The nanobody covers a face of its target, a Toprim domain-containing protein from a Thermoproteota archaeon, that is built from helices, a short strand and adjoining loops. Acidic and basic side chains are scattered across this surface, with a few hydrophobic ones between them. All structures and binding effects described here are inferred by computation, and none has been observed in an experiment.

Target sequence: MTQIKDHPRHRNRISFLTKEKLEEIMDWAKALSELAAEESCTIIVEGQRDMSSLRSLGVKGNYEFVREIIQSLKEGLQDEFNGHTYVILTDFDREGKLLHLNLKTMLSSLGAKIIEWPRTRYLKLGLPPKIEEAYNFVSKRRNK

Starting nanobody (VHH) sequence: EVQLVESGGGLVQAGGSLRLSCVASGITIGNNKMAWYRQPPGNERDWVATIKGDRTFYADSVKGRFTVSRDNAKNTLYLQMNSLEPEDTATYYCWDQDNDIWGQGTLVTVSS

Computed backbone of the complex, before any changes:
Amino acid sequence: MTQIKDHPRHRNRISFLTKEKLEEIMDWAKALSELAAEESCTIIVEGQRDMSSLRSLGVKGNYEFVREIIQSLKEGLQDEFNGHTYVILTDFDREGKLLHLNLKTMLSSLGAKIIEWPRTRYLKLGLPPKIEEAYNFVSKRRNK
Amino acid sequence: EVQLVESGGGLVQAGGSLRLSCVASGITIGNNKMAWYRQPPGNERDWVATIKGDRTFYADSVKGRFTVSRDNAKNTLYLQMNSLEPEDTATYYCWDQDNDIWGQGTLVTVSS
């Protein structure tokens, strides 16, 4: 008789984050908050729900939404991007990756500095591809 | 106590106008990034307009019809809504993005 059951009992259980993984996520949020505390540094997200999720993880800072950046560009208000620093945290699905590439290209061409480590580390932390889900993901998997 | 309180909602016929007010207390809105959102019945909350310093941003569906402004002497954010359509029916919310504070909402109903 095998010790391993064949039924899908564990499919409904949420796997808890290890203490080490949770610390990595919180360290990421703290480091990003320290970066974004600079007056000329802005976190770009797709919408308010993304901002709410990141703030709930402890990511403080200035946020702007993709739609606001795009409208400023369409209105010819490009001077405000020169010398400014951005972190781009659009979703990691196909559309969000395309937004990231397009924003990075456009803003860099206007003299903005794009800091990539917050985005490149995000998925390595095991966080969900949709930014708006990040806090709920962590909170449901926090033991105790 | 820090609050945002919206007012000025009501029933209006299509083509009409309303001005919404959002009065802040316990904080000074100053040059804060402020926004209006709306939630149509049975739907998710949608962005309407943003004011950041002197700059304004509008959803495509309201551009040219709605104007966001503020009066710092009155610590008040405004939304002037002209040429109202039945699709503008929603509860309208004021949001101070810098402080992450929402108002309670004011209902706007646009009848045909």
């Amino acid at each position: 008789m095998t010790q391993i059951k064949d039924h899908p009992r564990h499919r409904n259980r949420i796997s808890f984050l290890t203490k080490e993984k949770l610390e990595e996520i919180m360290d990421w949020a703290k480091a990003l908050s320290e970066l974004a505390a600079e007056e000329s540094c802005t976190i770009i997200v797709e919408g308010q729900r993304d901002m709410s999720s990141l703030r709930s993880l402890g990511v403080k800072g200035n946020y702007e939404f993709v739609r606001e950046i795009i409208q400023s560009l369409k209105e010819g208000l490009q001077d405000e991007f020169n010398g400014h620093t951005y972190v781009i945290l659009t979703d990691f699905d196909r559309e969000g990756k395309l937004l990231h590439l397009n924003l990075k290209t456009m803003l860099s061409s206007l003299g903005a500095k794009i800091i990539e480590w917050p985005r490149t580390r995000y998925l390595k932390l095991g966080l969900p591809p949709k930014i708006e889900e990040a806090y709920n993901f962590v909170s449901k998997r926090r033991n105790k | 106590e820090v609050q945002l309180v919206e007012s000025g909602g009501g029933l209006v016929q299509a083509g009409g106008s309303l001005r919404l007010s959002c009065v802040a207390s316990g904080i000074t809105i100053g040059n804060n990034k402020m926004a209006w959102y709306r939630q149509p019945p049975g739907n998710e909350r949608d962005w309407v307009a943003t004011i950041k310093g002197d700059r304004t941003f509008y959803a495509d569906s309201v551009k040219g019809r709605f104007t966001v402004s503020r009066d710092n002497a009155k610590n008040t954010l405004y939304l002037q809504m002209n040429s109202l359509e039945p699709e503008d029916t929603a509860t309208y919310y004021c949001w101070d993005q810098d402080n992450d504070i929402w108002g309670q909402g004011t209902l706007v109903t646009v009848s045909s």

Residues are numbered sequentially along each chain, not by an antibody scheme. In the starting design, the binder's CDR3 lies against target M51, R55, Y63 and F65, and its CDR2 reaches target E64, E68, Q71, S72, L77 and E80. Binder K33 in CDR1 pairs with target E68, while framework residues meet target Q48, R49 and R67. Each trial is built on the current lead, the best design so far, and compared with it.

Trial 1 combines R55K in CDR2 with D100Q in CDR3, and predicted binding is greatly improved. Binder R55 hydrogen bonds to target S72, forms a salt bridge with E80 and rests on L77, whereas the lysine keeps only the L77 contact. Binder D100 pairs with the target's own R55. The glutamine trades that salt bridge for hydrogen bonds to the same arginine and to the backbone of target Y63, and it lies against N62 and Y63. A neutral amide can both donate and accept hydrogen bonds, which plausibly suits a site offering an arginine beside exposed backbone.

The pose also shifts. Binder K33 loses its bond to the Y63 backbone and takes over target E64 from binder K52, binder Y37 gains target F65 and E68, and binder W95 leaves target Q48. Neither replacement can be credited alone, and both go into the current lead.

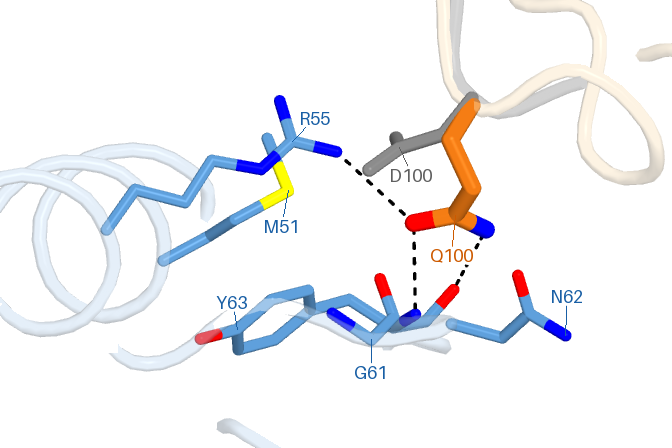
D100Q near target R55, N62 and Y63, with the old binder laid onto the new pose, the old side chain in gray, the new one in orange and target residues in blue. In every panel, a dashed line is a polar contact in that particular model; a bond that most other predictions lack is treated as absent in the text.

Trial 2 makes K33R in CDR1, and the predicted effect is strongly negative. The lysine forms salt bridges with target E64, E68 and E80, but with arginine the binder cannot be placed on the target with confidence. Since the positive charge is preserved, shape is the likelier problem: a broad, flat guanidinium group may not fit where lysine's compact tip sits among the carboxylates. K33 stays.

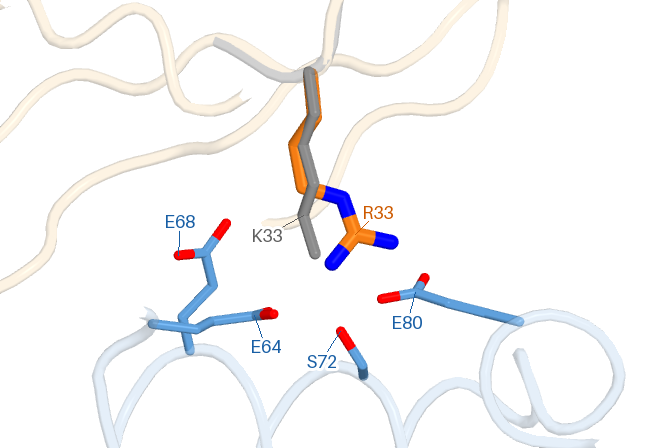
K33R laid onto the earlier design's pose, with target E64, E68, S72 and E80.

In trial 3, Y58S in CDR2 comes out ahead in the prediction. Tyrosine and serine alike only graze target Q71, so the contacts do not account for the gain. S58 becomes part of the current lead.

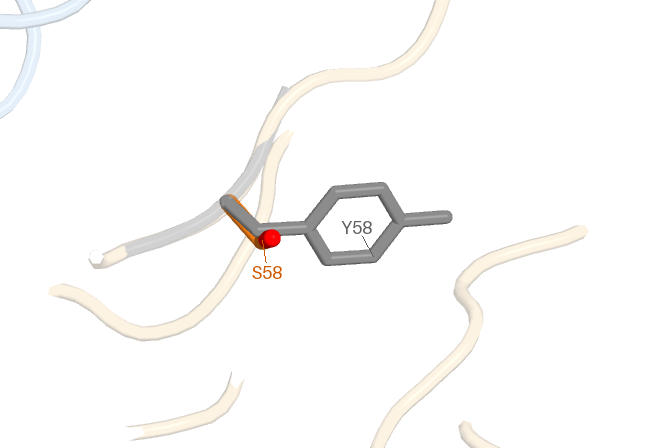
Y58S, with no target residue close enough to be drawn.

Trial 4 tests Q100M in CDR3, which is computed to be highly unfavorable. The glutamine hydrogen bonds to target R55 and the Y63 backbone while lying against N62 and Y63, and the methionine variant yields no reliable pose. Methionine has a similar reach but lacks the amide, which suggests that filling the space is not enough and that the hydrogen bonds matter. The current lead keeps Q100.

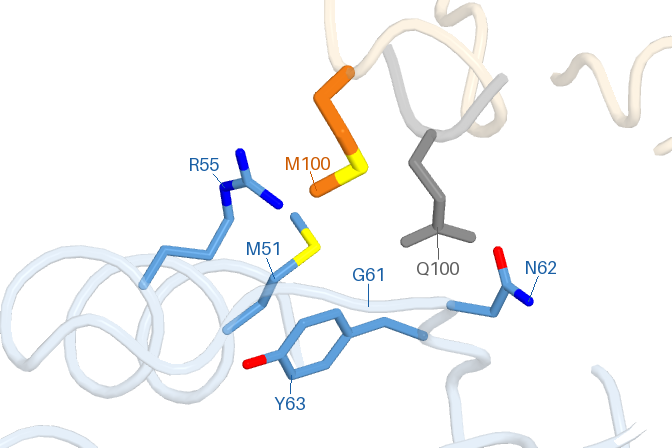
Q100M beside target M51, R55, N62 and Y63.

With K33Y, trial 5 gives a much poorer predicted binder. In the current lead, the lysine bridges to target E64 and E80, and with tyrosine there is no dependable model of the complex. The replacement removes the charge and puts a rigid ring into an acidic patch. Taken with the arginine result, this implies that the site needs both the charge and the slender shape of lysine, which is retained.

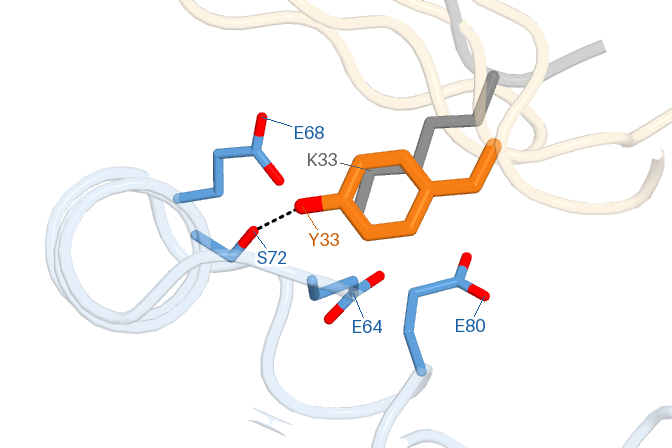
K33Y among target E64, E68, S72 and E80.

Trial 6 introduces Q97Y in CDR3, and predicted binding is reduced. The glutamine hydrogen bonds to the backbone of target Y63 and leans on E64. Tyrosine gives up the backbone bond, lies against E64 and E68, and hydrogen bonds to E68. Elsewhere, binder K33 picks up a salt bridge with target E68, and binder W47 loses its packing against target R67. The ring may be too bulky to fit without disturbing the rest of the interface, so its new contacts bring no net benefit. It is not adopted.

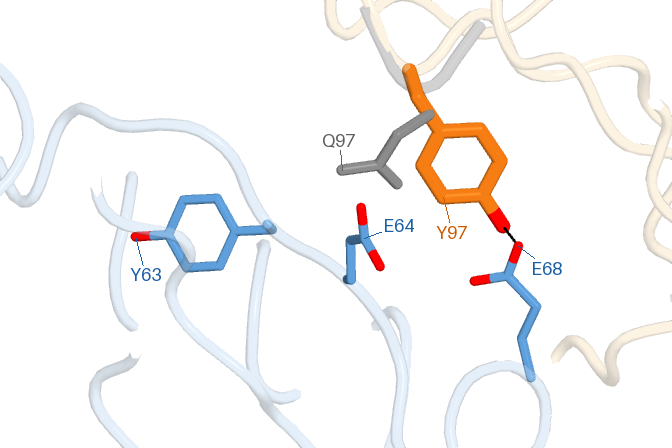
Q97Y next to target Y63, E64 and E68.

For F57I in CDR2, trial 7, predicted binding is essentially unchanged. Isoleucine covers the same target residues as phenylalanine: E68, Q71, S72, E75 and L77. Binder T50 loses its hydrogen bond to target E68, while binder K33 gains a salt bridge to that glutamate and binder W102 gains a hydrogen bond to target Q48. This patch appears to accept a sizeable hydrophobic side chain whether or not it is aromatic. With no gain, F57 remains.

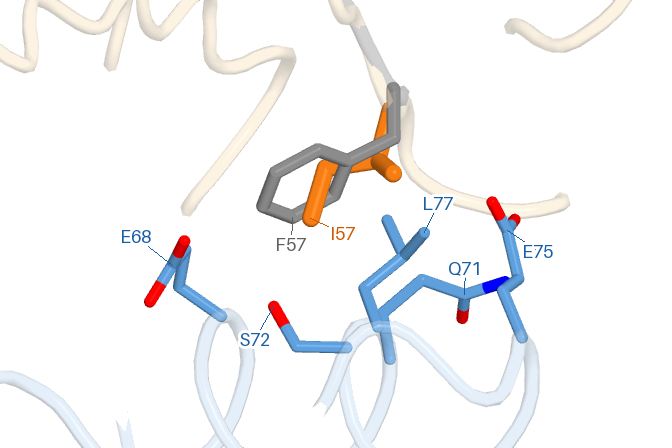
F57I against target E68, Q71, S72, E75 and L77.

Trial 8 pairs A35V in CDR1 with S58L in CDR2 and falls far behind in the prediction. Binder A35 only brushes target E68, as S58 does Q71, and the variant has no trustworthy pose. Both replacements add hydrophobic bulk, which could crowd the interface or the nanobody's own fold. The faint original contacts do not explain the loss, and it cannot be assigned to either change. Both are dropped.

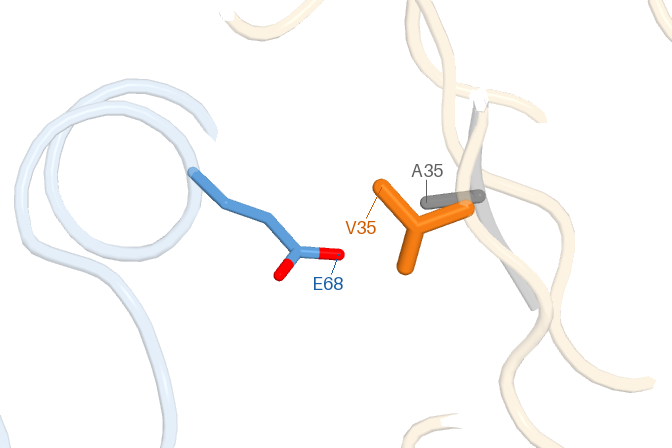
A35V laid onto the earlier design's pose, near target E68.

Trial 9 brings together T50V in CDR2 and Q97R in CDR3, with a large negative predicted effect. Valine still touches target E68 but cannot make the threonine's hydrogen bond to it. Arginine loses the glutamine's bond to the target Y63 backbone, stays against E64, and adds a salt bridge with E64 and a hydrogen bond to target T42. Binder K33 gains a bond to target S72 and binder Y37 settles on E68, but binder W47 comes off R67 and binder F57 comes off E68 and S72. The new salt bridge therefore accompanies a loss of packing elsewhere. This trial cannot divide the effect between the replacements, and neither is kept.

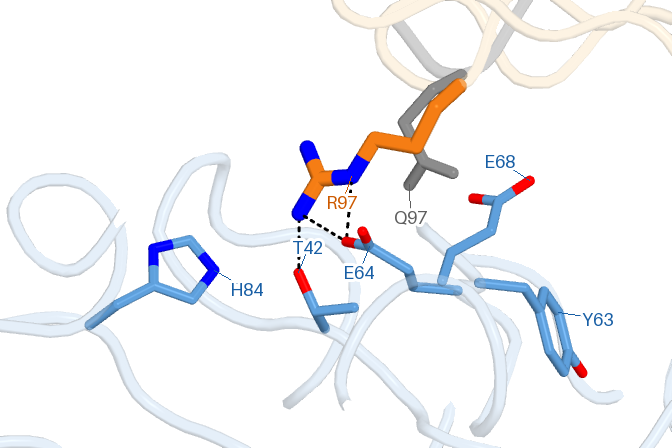
Q97R with target T42, Y63, E64 and E68.

In trial 10, Q97T is computed to be favorable. Threonine keeps the glutamine's packing against target E64 but not its hydrogen bond to the Y63 backbone, so no added contact explains the gain. One reading, consistent with the tyrosine and arginine variants, is that a compact side chain sits more easily beside E64 than a long or bulky one. T97 joins the current lead.

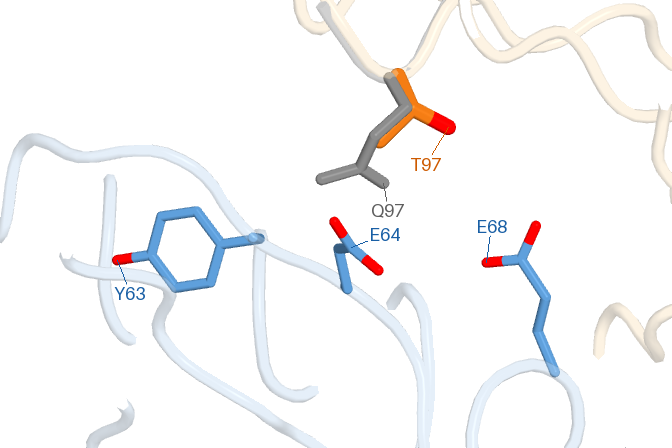
Q97T beside target Y63, E64 and E68.

Trial 11 applies T50V by itself, and predicted binding is sharply reduced. The threonine both touches target E68 and hydrogen bonds to it, whereas the valine holds no consistent contact with the target. As in trial 9, binder Y37 moves onto E68 and binder F57 loses E68 and S72. The two side chains are nearly the same size, so the hydroxyl is the likely key, perhaps holding E68 where F57 can cover it. This replacement may also account for much of the loss in trial 9, leaving the effect of Q97R uncertain. T50 is retained.

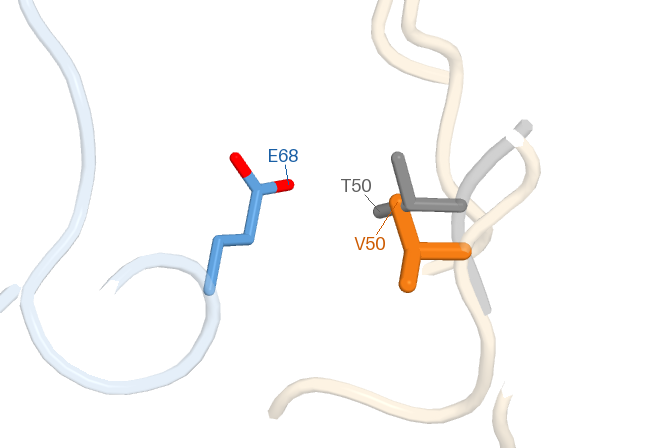
T50V next to target E68.

W95M in CDR3, trial 12, makes a far poorer predicted binder. The tryptophan lies on target M51 and F65, a hydrophobic spot in this largely polar face, and the methionine variant cannot be confidently positioned. Although methionine is also hydrophobic, its thin, flexible chain probably cannot stand in for a broad, rigid ring. The current lead keeps W95.

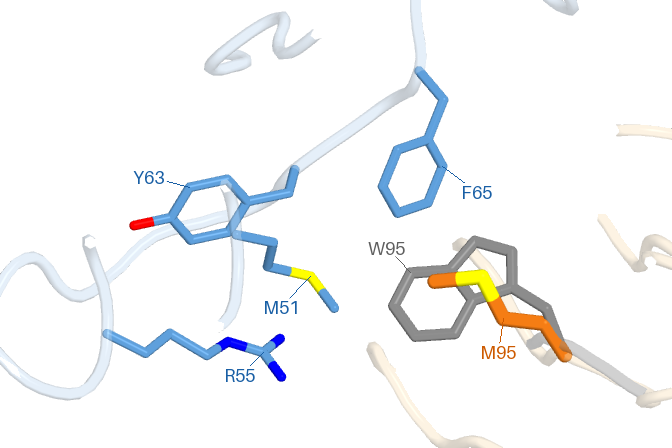
W95M laid onto the earlier design's pose, with target M51, R55, Y63 and F65.

Trial 13 makes K55F in CDR2 and comes out about level in the prediction. In the current lead, this lysine forms a salt bridge with target D79. Phenylalanine instead rests against target E75 and L77. The neighborhood offers both charge and nonpolar surface, and one kind of contact seems to make up for the other. K55 stays in place.

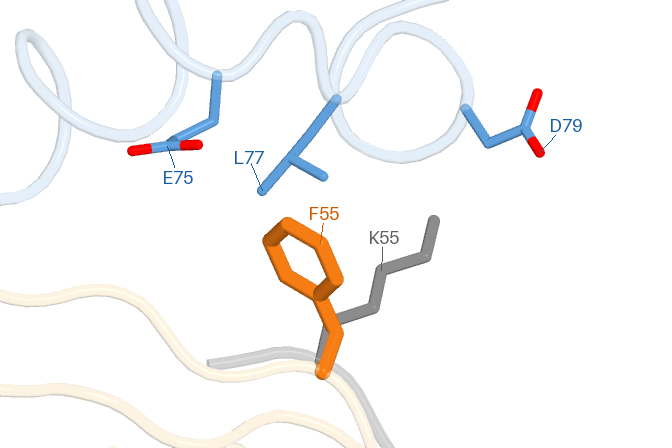
K55F near target E75, L77 and D79.

Trial 14 combines S58V with Q100T, and the pair is computed to be very unfavorable. Binder S58 has only a marginal contact with target Q71, while Q100 bonds to target R55 and the Y63 backbone. No credible pose emerges for the variant. Threonine is polar but probably too short to span the glutamine's partners, though the valine may contribute to the loss as well. Neither replacement is carried forward.

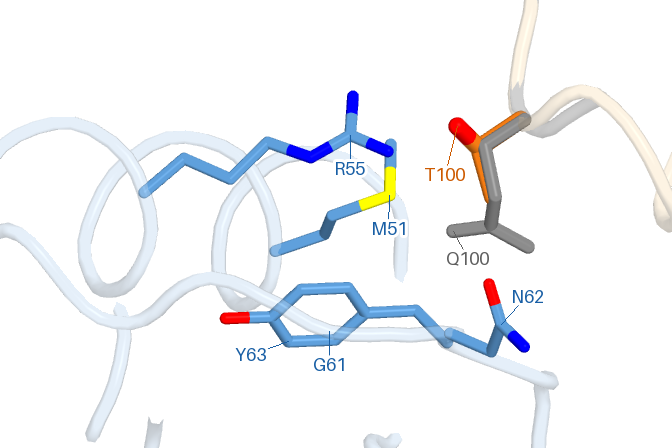
Q100T laid onto the earlier design's pose, with target R55, N62 and Y63.

In trial 15, S58K leaves predicted binding about the same. Like serine, lysine scarcely reaches target Q71. The position can evidently hold a long, charged side chain, but the charge finds no partner on the target. S58 is kept.

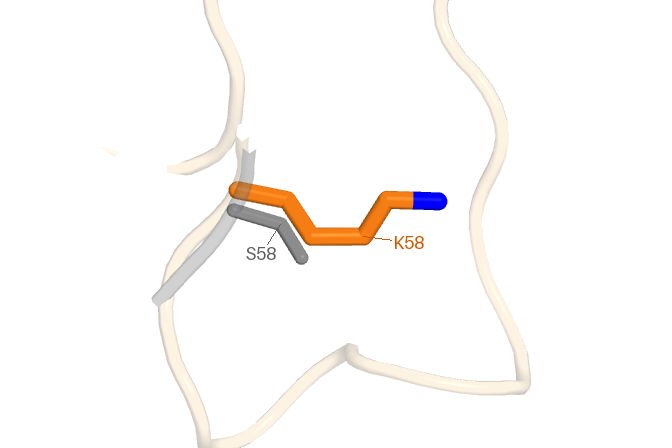
S58K, with no target residue near enough to be shown.

Trial 16 joins K52D in CDR2 with Q100K in CDR3, and the predicted effect is heavily negative. Binder K52 forms a salt bridge with target E80, Q100 makes its hydrogen bonds to target R55 and the Y63 backbone, and the variant has no reliable pose. In the current lead's pose, each replacement would put like charges together: aspartate near E80 and lysine near the target arginine. Either could be responsible, and both are discarded.

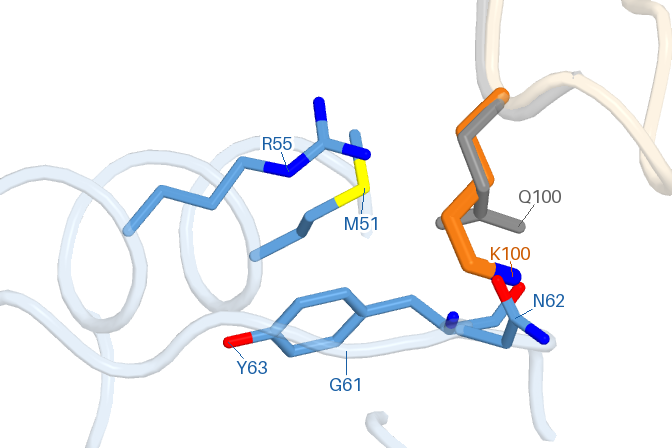
Q100K laid onto the earlier design's pose, with target R55, N62 and Y63.

The best design overall is the one from trial 10, which carries R55K, Y58S, Q97T and D100Q. It is a much better predicted binder than the starting nanobody, and its interface is modelled with confidence.

Final sequence: EVQLVESGGGLVQAGGSLRLSCVASGITIGNNKMAWYRQPPGNERDWVATIKGDKTFSADSVKGRFTVSRDNAKNTLYLQMNSLEPEDTATYYCWDTDNQIWGQGTLVTVSS

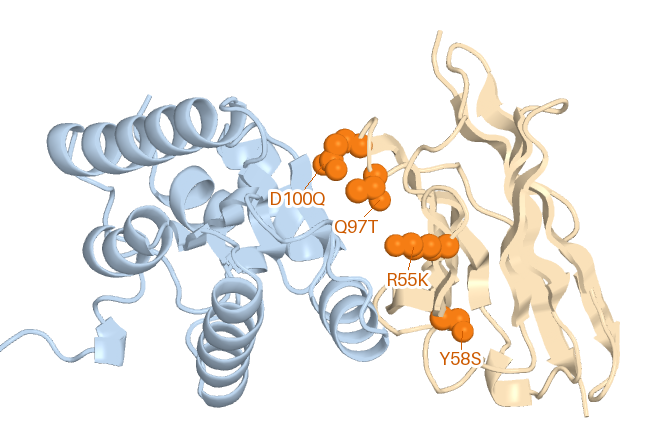
The whole final complex, with the target in pale blue, the binder in pale orange and the side chains that differ from the start as orange spheres.

Against this target, the predictions favor a binder that keeps lysine at 33 for target E64 and E80, a hydroxyl-bearing threonine at 50 for E68, a broad tryptophan ring at 95 over M51 and F65, and a glutamine amide at 100 for R55 and the Y63 backbone. They favor a compact threonine at 97 and a hydrophobic side chain, phenylalanine or isoleucine, at 57. Position 55 accepts lysine or phenylalanine, and at 58 serine is preferred to tyrosine, with lysine doing about as well as serine.

Other modelled contacts support the interface but were not tested individually. Binder Y37, W47 and W102 pack against the target, and binder E44, D46, K52 and K63 pair with target R49, R67, E80 and E75 respectively, although E44 also sits near the like charge of target E132. The predictions argue against arginine or tyrosine at 33, a bulky ring at 97, a thinner side chain at 95, and nonpolar substitutes at 50 or 100, even of similar size. Less certainly, since the evidence comes from paired replacements, they discourage added hydrophobic bulk at 35 or 58, a shorter side chain at 100, and charges at 52 or 100 that match those of the target residues opposite.